Minibinder design against a DUF4291 domain-containing protein

Target, a DUF4291 domain-containing protein from Dictyosteliaceae (possibly a single domain of it): MSNKNYKRIIKAVYNDETIRVYQAYNKEIAEGAVKNQRFVDPWLTTRTTWIKPSLCWMMYRAGYGYKDKNQERILAIDIKREAFEWILDTYYDNNNENLNDLKAYAKNSLVIQWDPERSIKIGKLENGELRSIQIGIKPNLTQKFNNEWIAEINDITDIVHQIKREIDDGNIEKAISLLPIEKVYTPINVKF

Starting binder, 63 residues: NSSARDDFLYALLMLYFGLKRYIRRRGIKPDKEKIKRIMEILREYLRKGKTEEAIREAKKIVR

A model of the two together, with the target as the first chain:
């Protein structure tokens, strides 16, 4: 049936302590972030910053780092598992009927979108029915993200460029072998 | 002051979801009335800067 056929499944690189998410930035922001292991000027705390655990979705969005100078560097950002769970709990908590200030806080702090998941060649998976999570962290939380949630930042742009080269050369199996192994991530309290 | 209010709500949610993980680990499922009392206690003690007391008092309710 067509009604509510979307599969909302989180696949990620994670362990007990951290979950990996991705962002793309220009050279200056990315190099500063890797050096300091926290985002620094000219990174802006006044804008919504988006994270996503799907590398293929990130590569689709950034054109493998070739689409836009502002998205030329792909960062793998390991954030605390408990921060990721806090995000999902805050956004999706259904036990807040009498907690109007908490509902308003969640709406003003976070946005979650589910977009069609992408293959390594950036085509939609399962005819657009498999969904990839994107989390927008709004300005009132960007300093918490930067100062409290990040565990590690790595620039993976060279690997992304190698994946693109293998795709262009027709070596799809080799390109797939360069992807991280993303496993199903089942949130502790939240169901989609 | 909206910044102070946001910091309060952030801290409140950190306490609440920490407690929720504790409750789940013990196999307890509090009803709506107990959840309401838990949130009242967490807010009251957090306003007073008594985070550890907040957790202790809330745990008594879910026993």
């Amino acid at each position: 049936m067509s009604n509510k056929n979307y599969k909302r499944i989180i696949k990620a690189v994670y362990n007990d302590e951290t979950i990996r998410v991705y962002q793309a930035y220009n050279k200056e922001i990315a190099e500063g972030a890797v050096k300091n292991q926290r985002f620094v000027d000219p990174w802006l705390t006044t804008r919504t910053t988006w994270i996503k655990p799907s590398l293929c979705w990130m590569m689709y969005r950034a054109g493998y780092g070739y689409k836009d100078k502002n998205q030329e560097r792909i960062l793998a950002i390991d954030i605390k598992r408990e921060a990721f769970e806090w995000i999902l709990d805050t956004y999706y908590d259904n036990n807040n009927e009498n907690l109007n200030d908490l509902k308003a806080y969640a709406k003003n702090s976070l946005v979650i979108q589910w977009d069609p998941e992408r293959s390594i060649k950036i085509g939609k998976l399962e005819n657009g029915e498999l969904r990839s999570i994107q989390i927008g962290i709004k300005p009132n939380l960007t300093q918490k993200f930067n100062n409290e949630w990040i565990a590690e930042i790595n620039d993976i742009t060279d690997i992304v460029h190698q994946i693109k080269r293998e795709i262009d050369d027709g070596n799809i199996e080799k390109a797939i072998s360069l992807l991280p192994i993303e496993k199903v991530y089942t949130p502790i309290n939240v169901k989609f | 002051n909206s910044s102070a209010r946001d910091d309060f709500l952030y801290a409140l949610l950190m306490l609440y979801f920490g407690l929720k993980r504790y409750i789940r680990r013990r196999g307890i499922k509090p009803d709506k009335e107990k959840i309401k009392r838990i949130m009242e206690i967490l807010r009251e003690y957090l306003r007073k800067g008594k985070t550890e007391e907040a957790i202790r008092e809330a745990k008594k309710i879910v026993r």

The site on the target is mostly helical. It mixes hydrophobic residues (Trp86, Leu102, Tyr105, Leu141, Trp149) with charged ones (Asp89, Asp93, Asp101, Lys144, Glu148). The binder lays its first helix across this surface, with further contacts from its second. All structures and binding effects described here, however plausible, are predicted rather than measured.

Every change is made in the binder, and each trial is built on and compared with the current lead, initially the starting design.

1. Phe17His leaves predicted binding unchanged. In the first helix, Phe17 rests against the target's Asp89, Thr90 and Asp93; histidine sits against Trp86 and Asp89 and hydrogen-bonds to Thr90. Binder Tyr10 loses its hydrogen bond to target Glu148, so gains and losses may cancel. Phe17 stays.

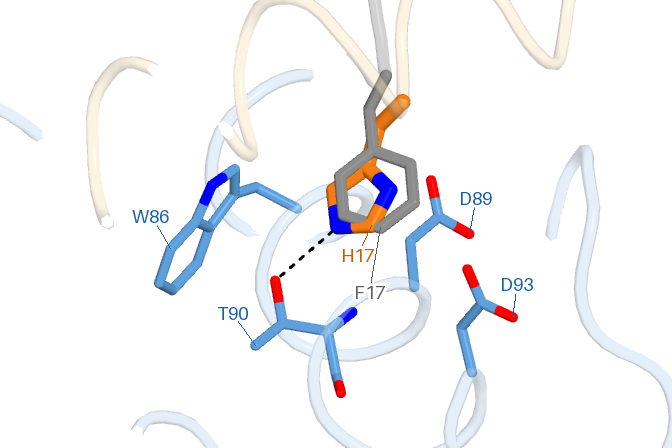
Phe17His near target Trp86, Asp89, Thr90 and Asp93, with the old side chain gray, the new one orange and target residues blue. The close-ups each come from a single predicted structure, whose polar contacts are dashed; the text counts only contacts that most of the models share.

2. Asp7Pro + Leu12Glu ranks far worse, with no reliable placement of the binder. In the current lead, Asp7 forms a salt bridge with target Lys144 and Leu12 grazes target Leu102. Proline could distort the first helix, and glutamate brings charge near a hydrophobic side chain, but their effects cannot be separated.

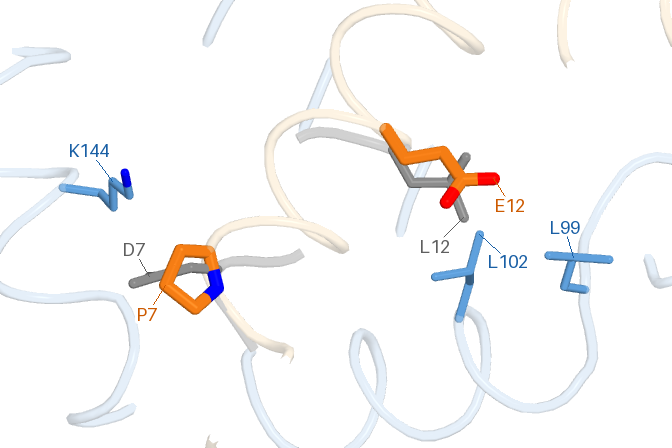
Asp7Pro + Leu12Glu with target Leu99, Leu102 and Lys144.

3. Tyr10Trp underperforms badly in silico. Tyr10 nestles among the target's Trp86, Leu141, Lys144 and Trp149 and hydrogen-bonds to Glu148 and Trp149. Tryptophan yields no dependable docked model, which suggests that a larger ring without the hydroxyl does not suit this pocket.

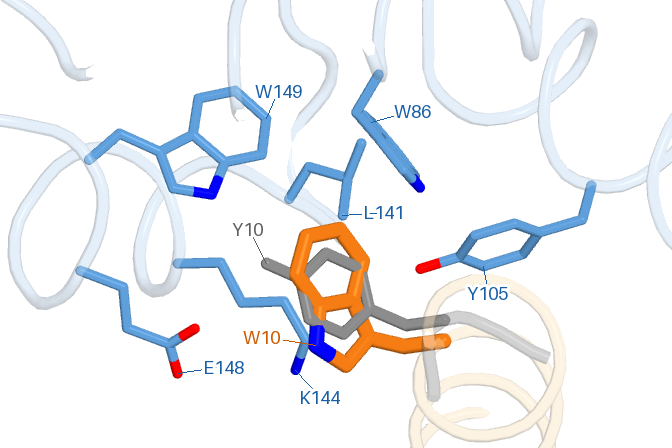
Tyr10Trp with target Trp86, Leu141, Lys144, Glu148 and Trp149.

4. Lys20Arg ranks about level with the current lead. Either side chain reaches from the first helix to form a salt bridge with target Asp93, so a positive charge seems sufficient. Binder Arg21 also pairs with target Asp89, to no apparent benefit, and Lys20 stays.

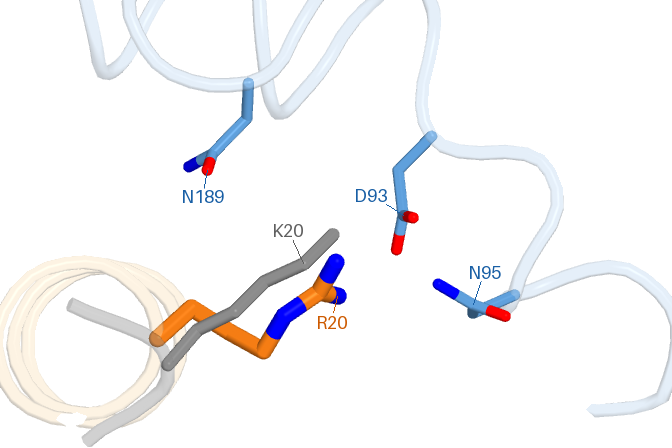
Lys20Arg with target Asp93, Asn95 and Asn189.

5. With Arg43Asn, predicted binding is reduced. Arg43, in the second helix, forms a salt bridge with target Asp101, whereas the shorter, neutral asparagine makes no lasting contact. Losing that charge pair is the likely cost.

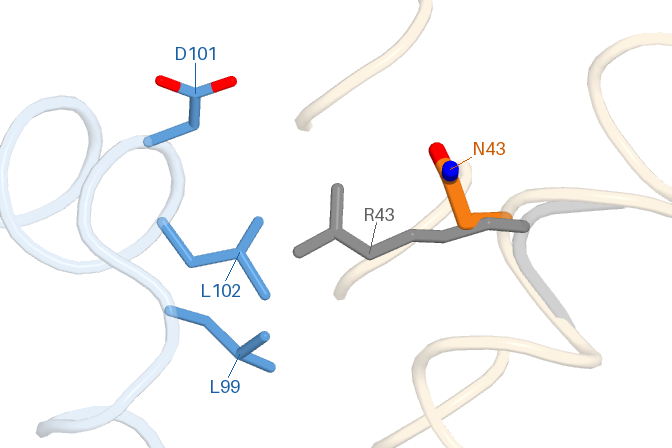
Arg43Asn with target Leu99, Asp101 and Leu102.

6. The predicted effect of Phe17Leu is negative. Leucine touches target Trp86 but gives up the ring's contacts with Asp89, Thr90 and Asp93, and binder Tyr10 loses its bond to target Glu148. In this setting, leucine seems to cover less of the target helix, without the hydrogen bonding that histidine offers.

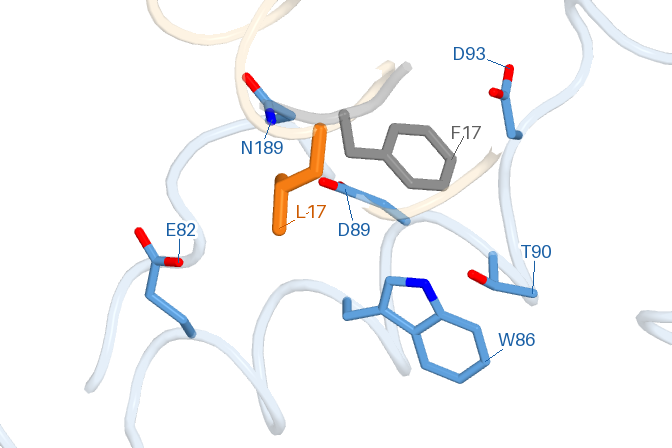
Phe17Leu with target Trp86, Asp89, Thr90 and Asp93.

7. Met14Gln makes no real difference to predicted binding. Glutamine is similar in length to methionine and lies against target Trp86 in the same way, suggesting that this first-helix position tolerates a polar tip. Binder Asn1 gains hydrogen bonds to target Thr45, but the current lead stands.

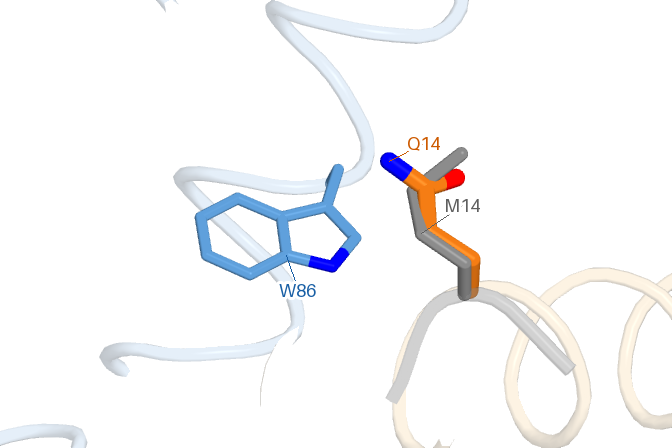
Met14Gln with target Trp86.

8. With Tyr10Lys + Leu13Val, the modelled interface deteriorates sharply, and the binder finds no convincing position. Lysine replaces the pocket-filling ring with a positive charge near target Lys144. Valine shortens a side chain that contacts the target's Trp86, Leu102 and Tyr105. Either could be responsible.

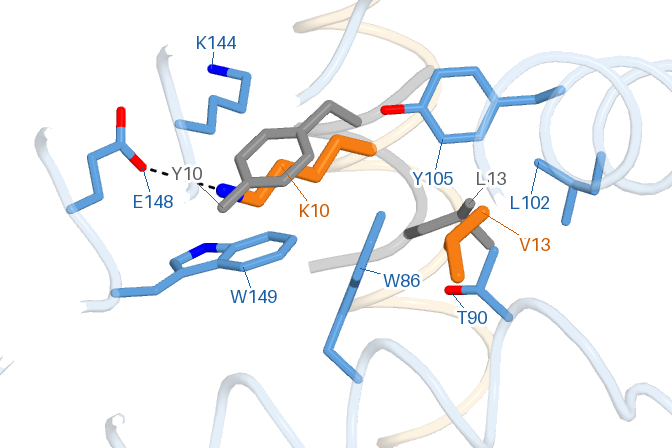
Tyr10Lys + Leu13Val with target Trp86, Leu102, Tyr105, Lys144 and Glu148.

9. Arg5Glu + Arg21Trp leaves the ranking about where it was. Near the start of the first helix, Arg5 only brushes target Asp101, and glutamate puts a like charge beside it. Further along, tryptophan turns a faint contact with target Asn189 into packing against Ile188. Repulsion and packing may offset each other, or both may be minor; neither change is kept.

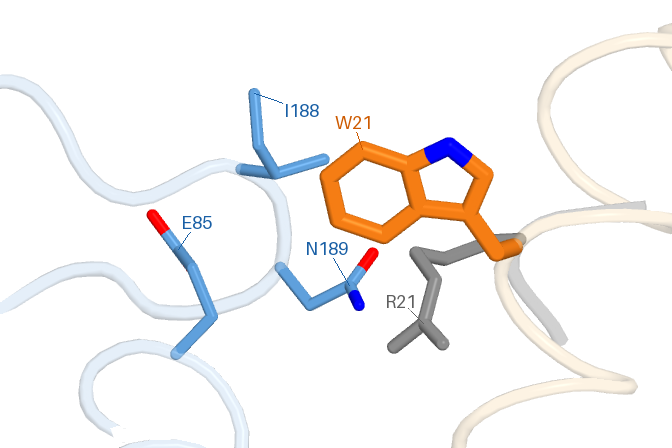
Arg21Trp with target Glu85, Ile188 and Asn189.

10. Ile35Val outperforms the current lead in silico. In the second helix, isoleucine only skims target Asn95, while the smaller valine rests against Glu97. At the binder's N-terminus, Asn1 gains hydrogen bonds to target Thr45 and Ser2 meets target Asn140. The binder may be seated slightly differently, though the Thr45 bonds also appear with Met14Gln and bring no gain there. This design becomes the current lead.

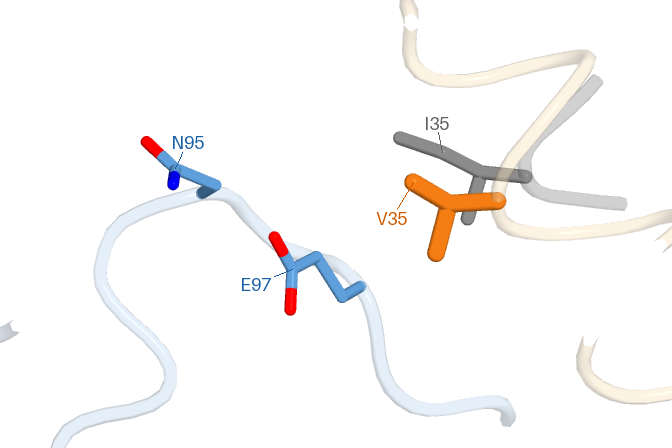
Ile35Val with target Asn95 and Glu97.

11. Asp6Arg + Met39Ala greatly reduces predicted binding. Arginine keeps the first helix's contact with target Tyr105 and adds Asn140, but binder Asn1 and Ser2 lose their contacts with target Thr45 and Asn140. In the second helix, a light touch on target Asn98 and Leu102 becomes a light touch on Leu99. These shifts do not clearly explain so large a drop.

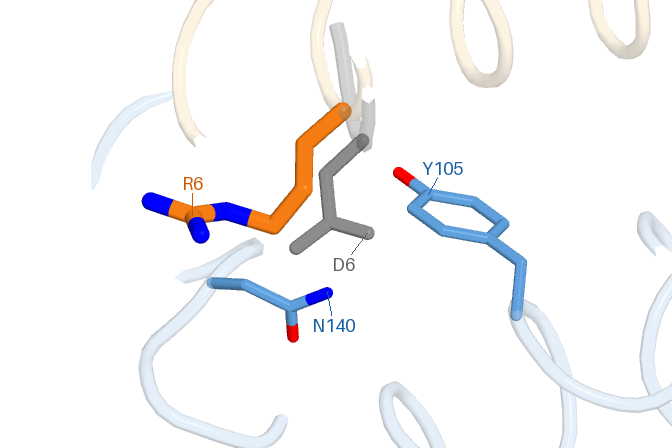
Asp6Arg with target Tyr105 and Asn140.

12. Predicted binding is essentially unchanged by Leu9Asn + Pro30Val. Asparagine, roughly leucine's shape, keeps the first helix's contacts with target Leu102 and Tyr105, so shape may matter more here than hydrophobicity. Position 30 lies in a loop and has no persistent target contact either way. The pair is not kept.

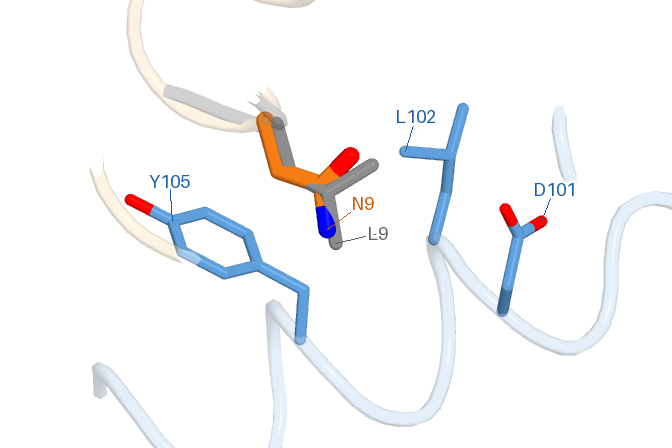
Leu9Asn with target Asp101, Leu102 and Tyr105.

13. Tyr16Phe + Phe17Leu ranks neither better nor worse. Without its hydroxyl, residue 16 loses its hydrogen bond and packing with target Glu97. Phe17 now lies against the target's Glu82, Glu85, Trp86 and Asp89, and leucine retains all but Glu82. That broader coverage may be why leucine is tolerated here, unlike in trial 6, though the accompanying change prevents a clean comparison. The current lead stays.

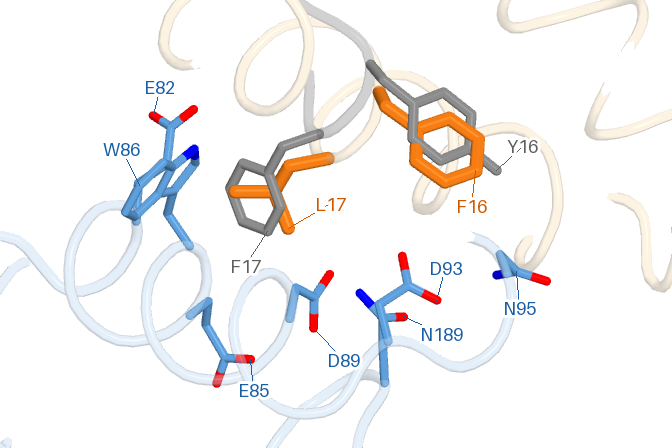
Tyr16Phe + Phe17Leu with target Glu82, Glu85, Trp86, Asp89, Asp93 and Asn95.

14. Asn1Phe + Leu12Ser has a strongly negative predicted effect. The N-terminal residue trades its hydrogen bonds to target Thr45 for a backbone bond to Pro139, and serine loses leucine's packing against target Leu102. Binder Phe17 also shifts from the target's Glu82, Glu85 and Trp86 toward Thr90 and Asp93. Either change might unsettle the first helix.

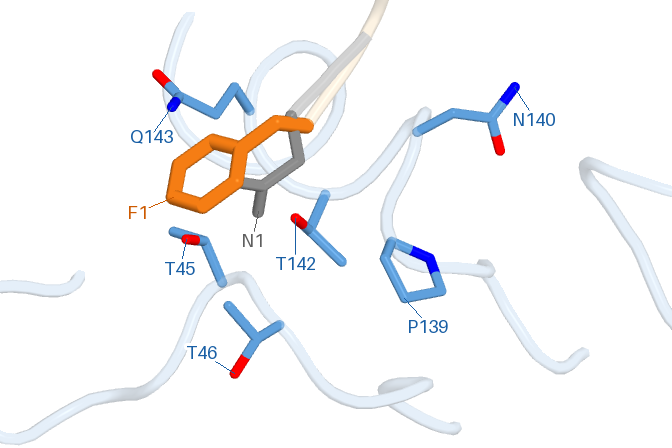
Asn1Phe with target Thr45, Pro139 and Asn140.

15. Leu9Val + Met14Ile underperforms in silico. Valine still reaches target Leu102 and Tyr105, but isoleucine only grazes Trp86, and the binder's N-terminal contacts with target Thr45 and Asn140 disappear. Both new residues branch close to the backbone, which suits a helix less well and shortens their reach. That may explain the contrast with Asn9 and Gln14, though neither change is isolated.

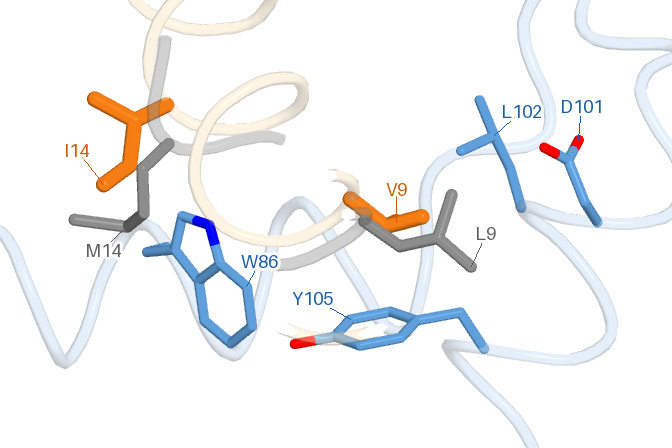
Leu9Val + Met14Ile with target Trp86, Asp101, Leu102 and Tyr105.

16. The modelled interface deteriorates with Asp6Gly + Arg24Gln. Glycine gives up most of the contact with target Tyr105 and may loosen the first helix. Toward the helix's far end, glutamine loses arginine's packing against target Ile188 and only brushes Asn189. The N-terminal contacts also go, and the loss cannot be assigned to one change.

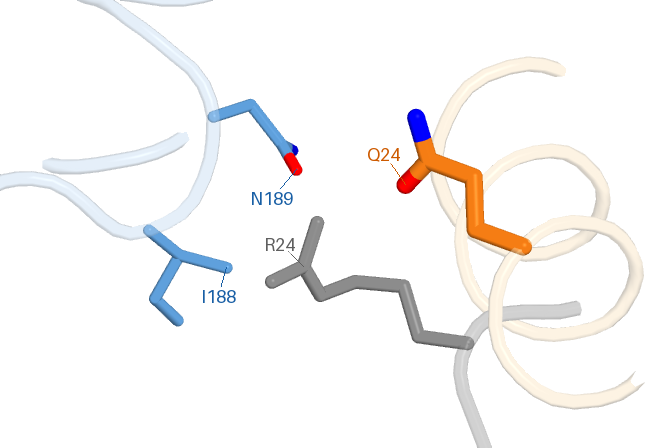
Arg24Gln with target Ile188 and Asn189.

17. Tyr10Glu + Leu13Phe ranks much worse and gives no trustworthy bound arrangement. Glutamate replaces the tyrosine ring with a negative charge close to target Glu148, while phenylalanine may crowd the space leucine fills among target Trp86, Leu102 and Tyr105. The result fits a need for tyrosine at position 10 but does not isolate it.

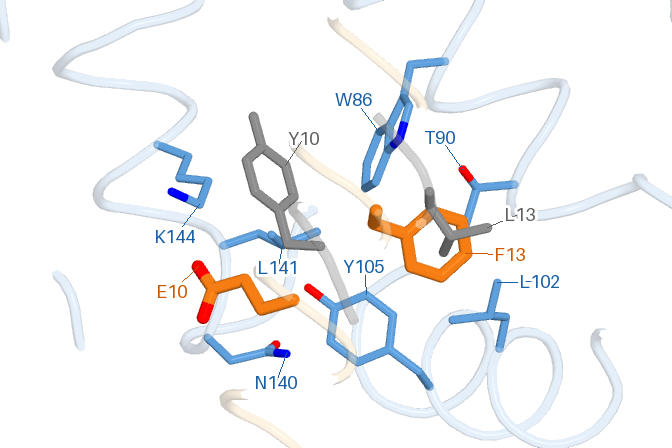
Tyr10Glu + Leu13Phe with target Trp86, Leu102, Tyr105, Leu141 and Lys144.

18. With Gly18Arg + Ala58Val, predicted binding is improved. Gly18 has no stable target contact, whereas arginine lies against target Glu82 and forms a salt bridge with it; replacing glycine may also steady the first helix. Position 58, in the third helix, makes no steady contact before or after. The salt bridge is a plausible cause, although neither change is tested alone. Both are carried forward.

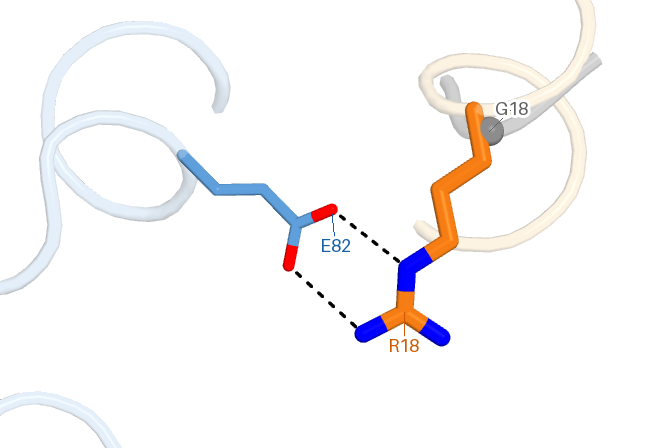
Gly18Arg with target Glu82.

The best design overall carries Gly18Arg + Ile35Val + Ala58Val. It ranks far better than the start, and its interface is predicted with confidence.

Final binder: NSSARDDFLYALLMLYFRLKRYIRRRGIKPDKEKVKRIMEILREYLRKGKTEEAIREVKKIVR

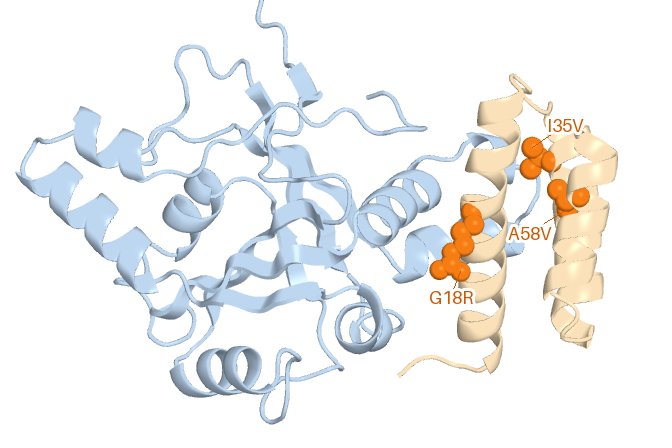
The final complex, with the target pale blue, the binder pale orange and the side chains that differ from the start as orange spheres.

Against this target, the predictions favor a helix centered on Tyr10, whose ring sits among the target's Trp86, Leu141 and Lys144 while it hydrogen-bonds to Glu148 and Trp149. Leu12 and Leu13 extend the hydrophobic contact over target Leu102 and Tyr105, although changes to them are only tested in combination. Binder positions 9 and 14 accept polar side chains of similar shape, and position 17 does well with a ring, either phenylalanine or histidine.

Around this core, the predictions favor complementary charges: Arg43 for target Asp101, lysine or arginine at position 20 for Asp93, and probably Arg18 for Glu82 and Asp7 for Lys144. Valine is preferred to isoleucine at position 35, beside target Asn95 and Glu97.

The clearest things to avoid are a bulkier ring at position 10 and a short, neutral residue at 43. Paired changes also argue, less directly, against charge at 10, polar residues at 12, resizing Leu13, cutting back or reversing the charge of Asp6, and putting proline, glycine or beta-branched residues on the binding face of the first helix.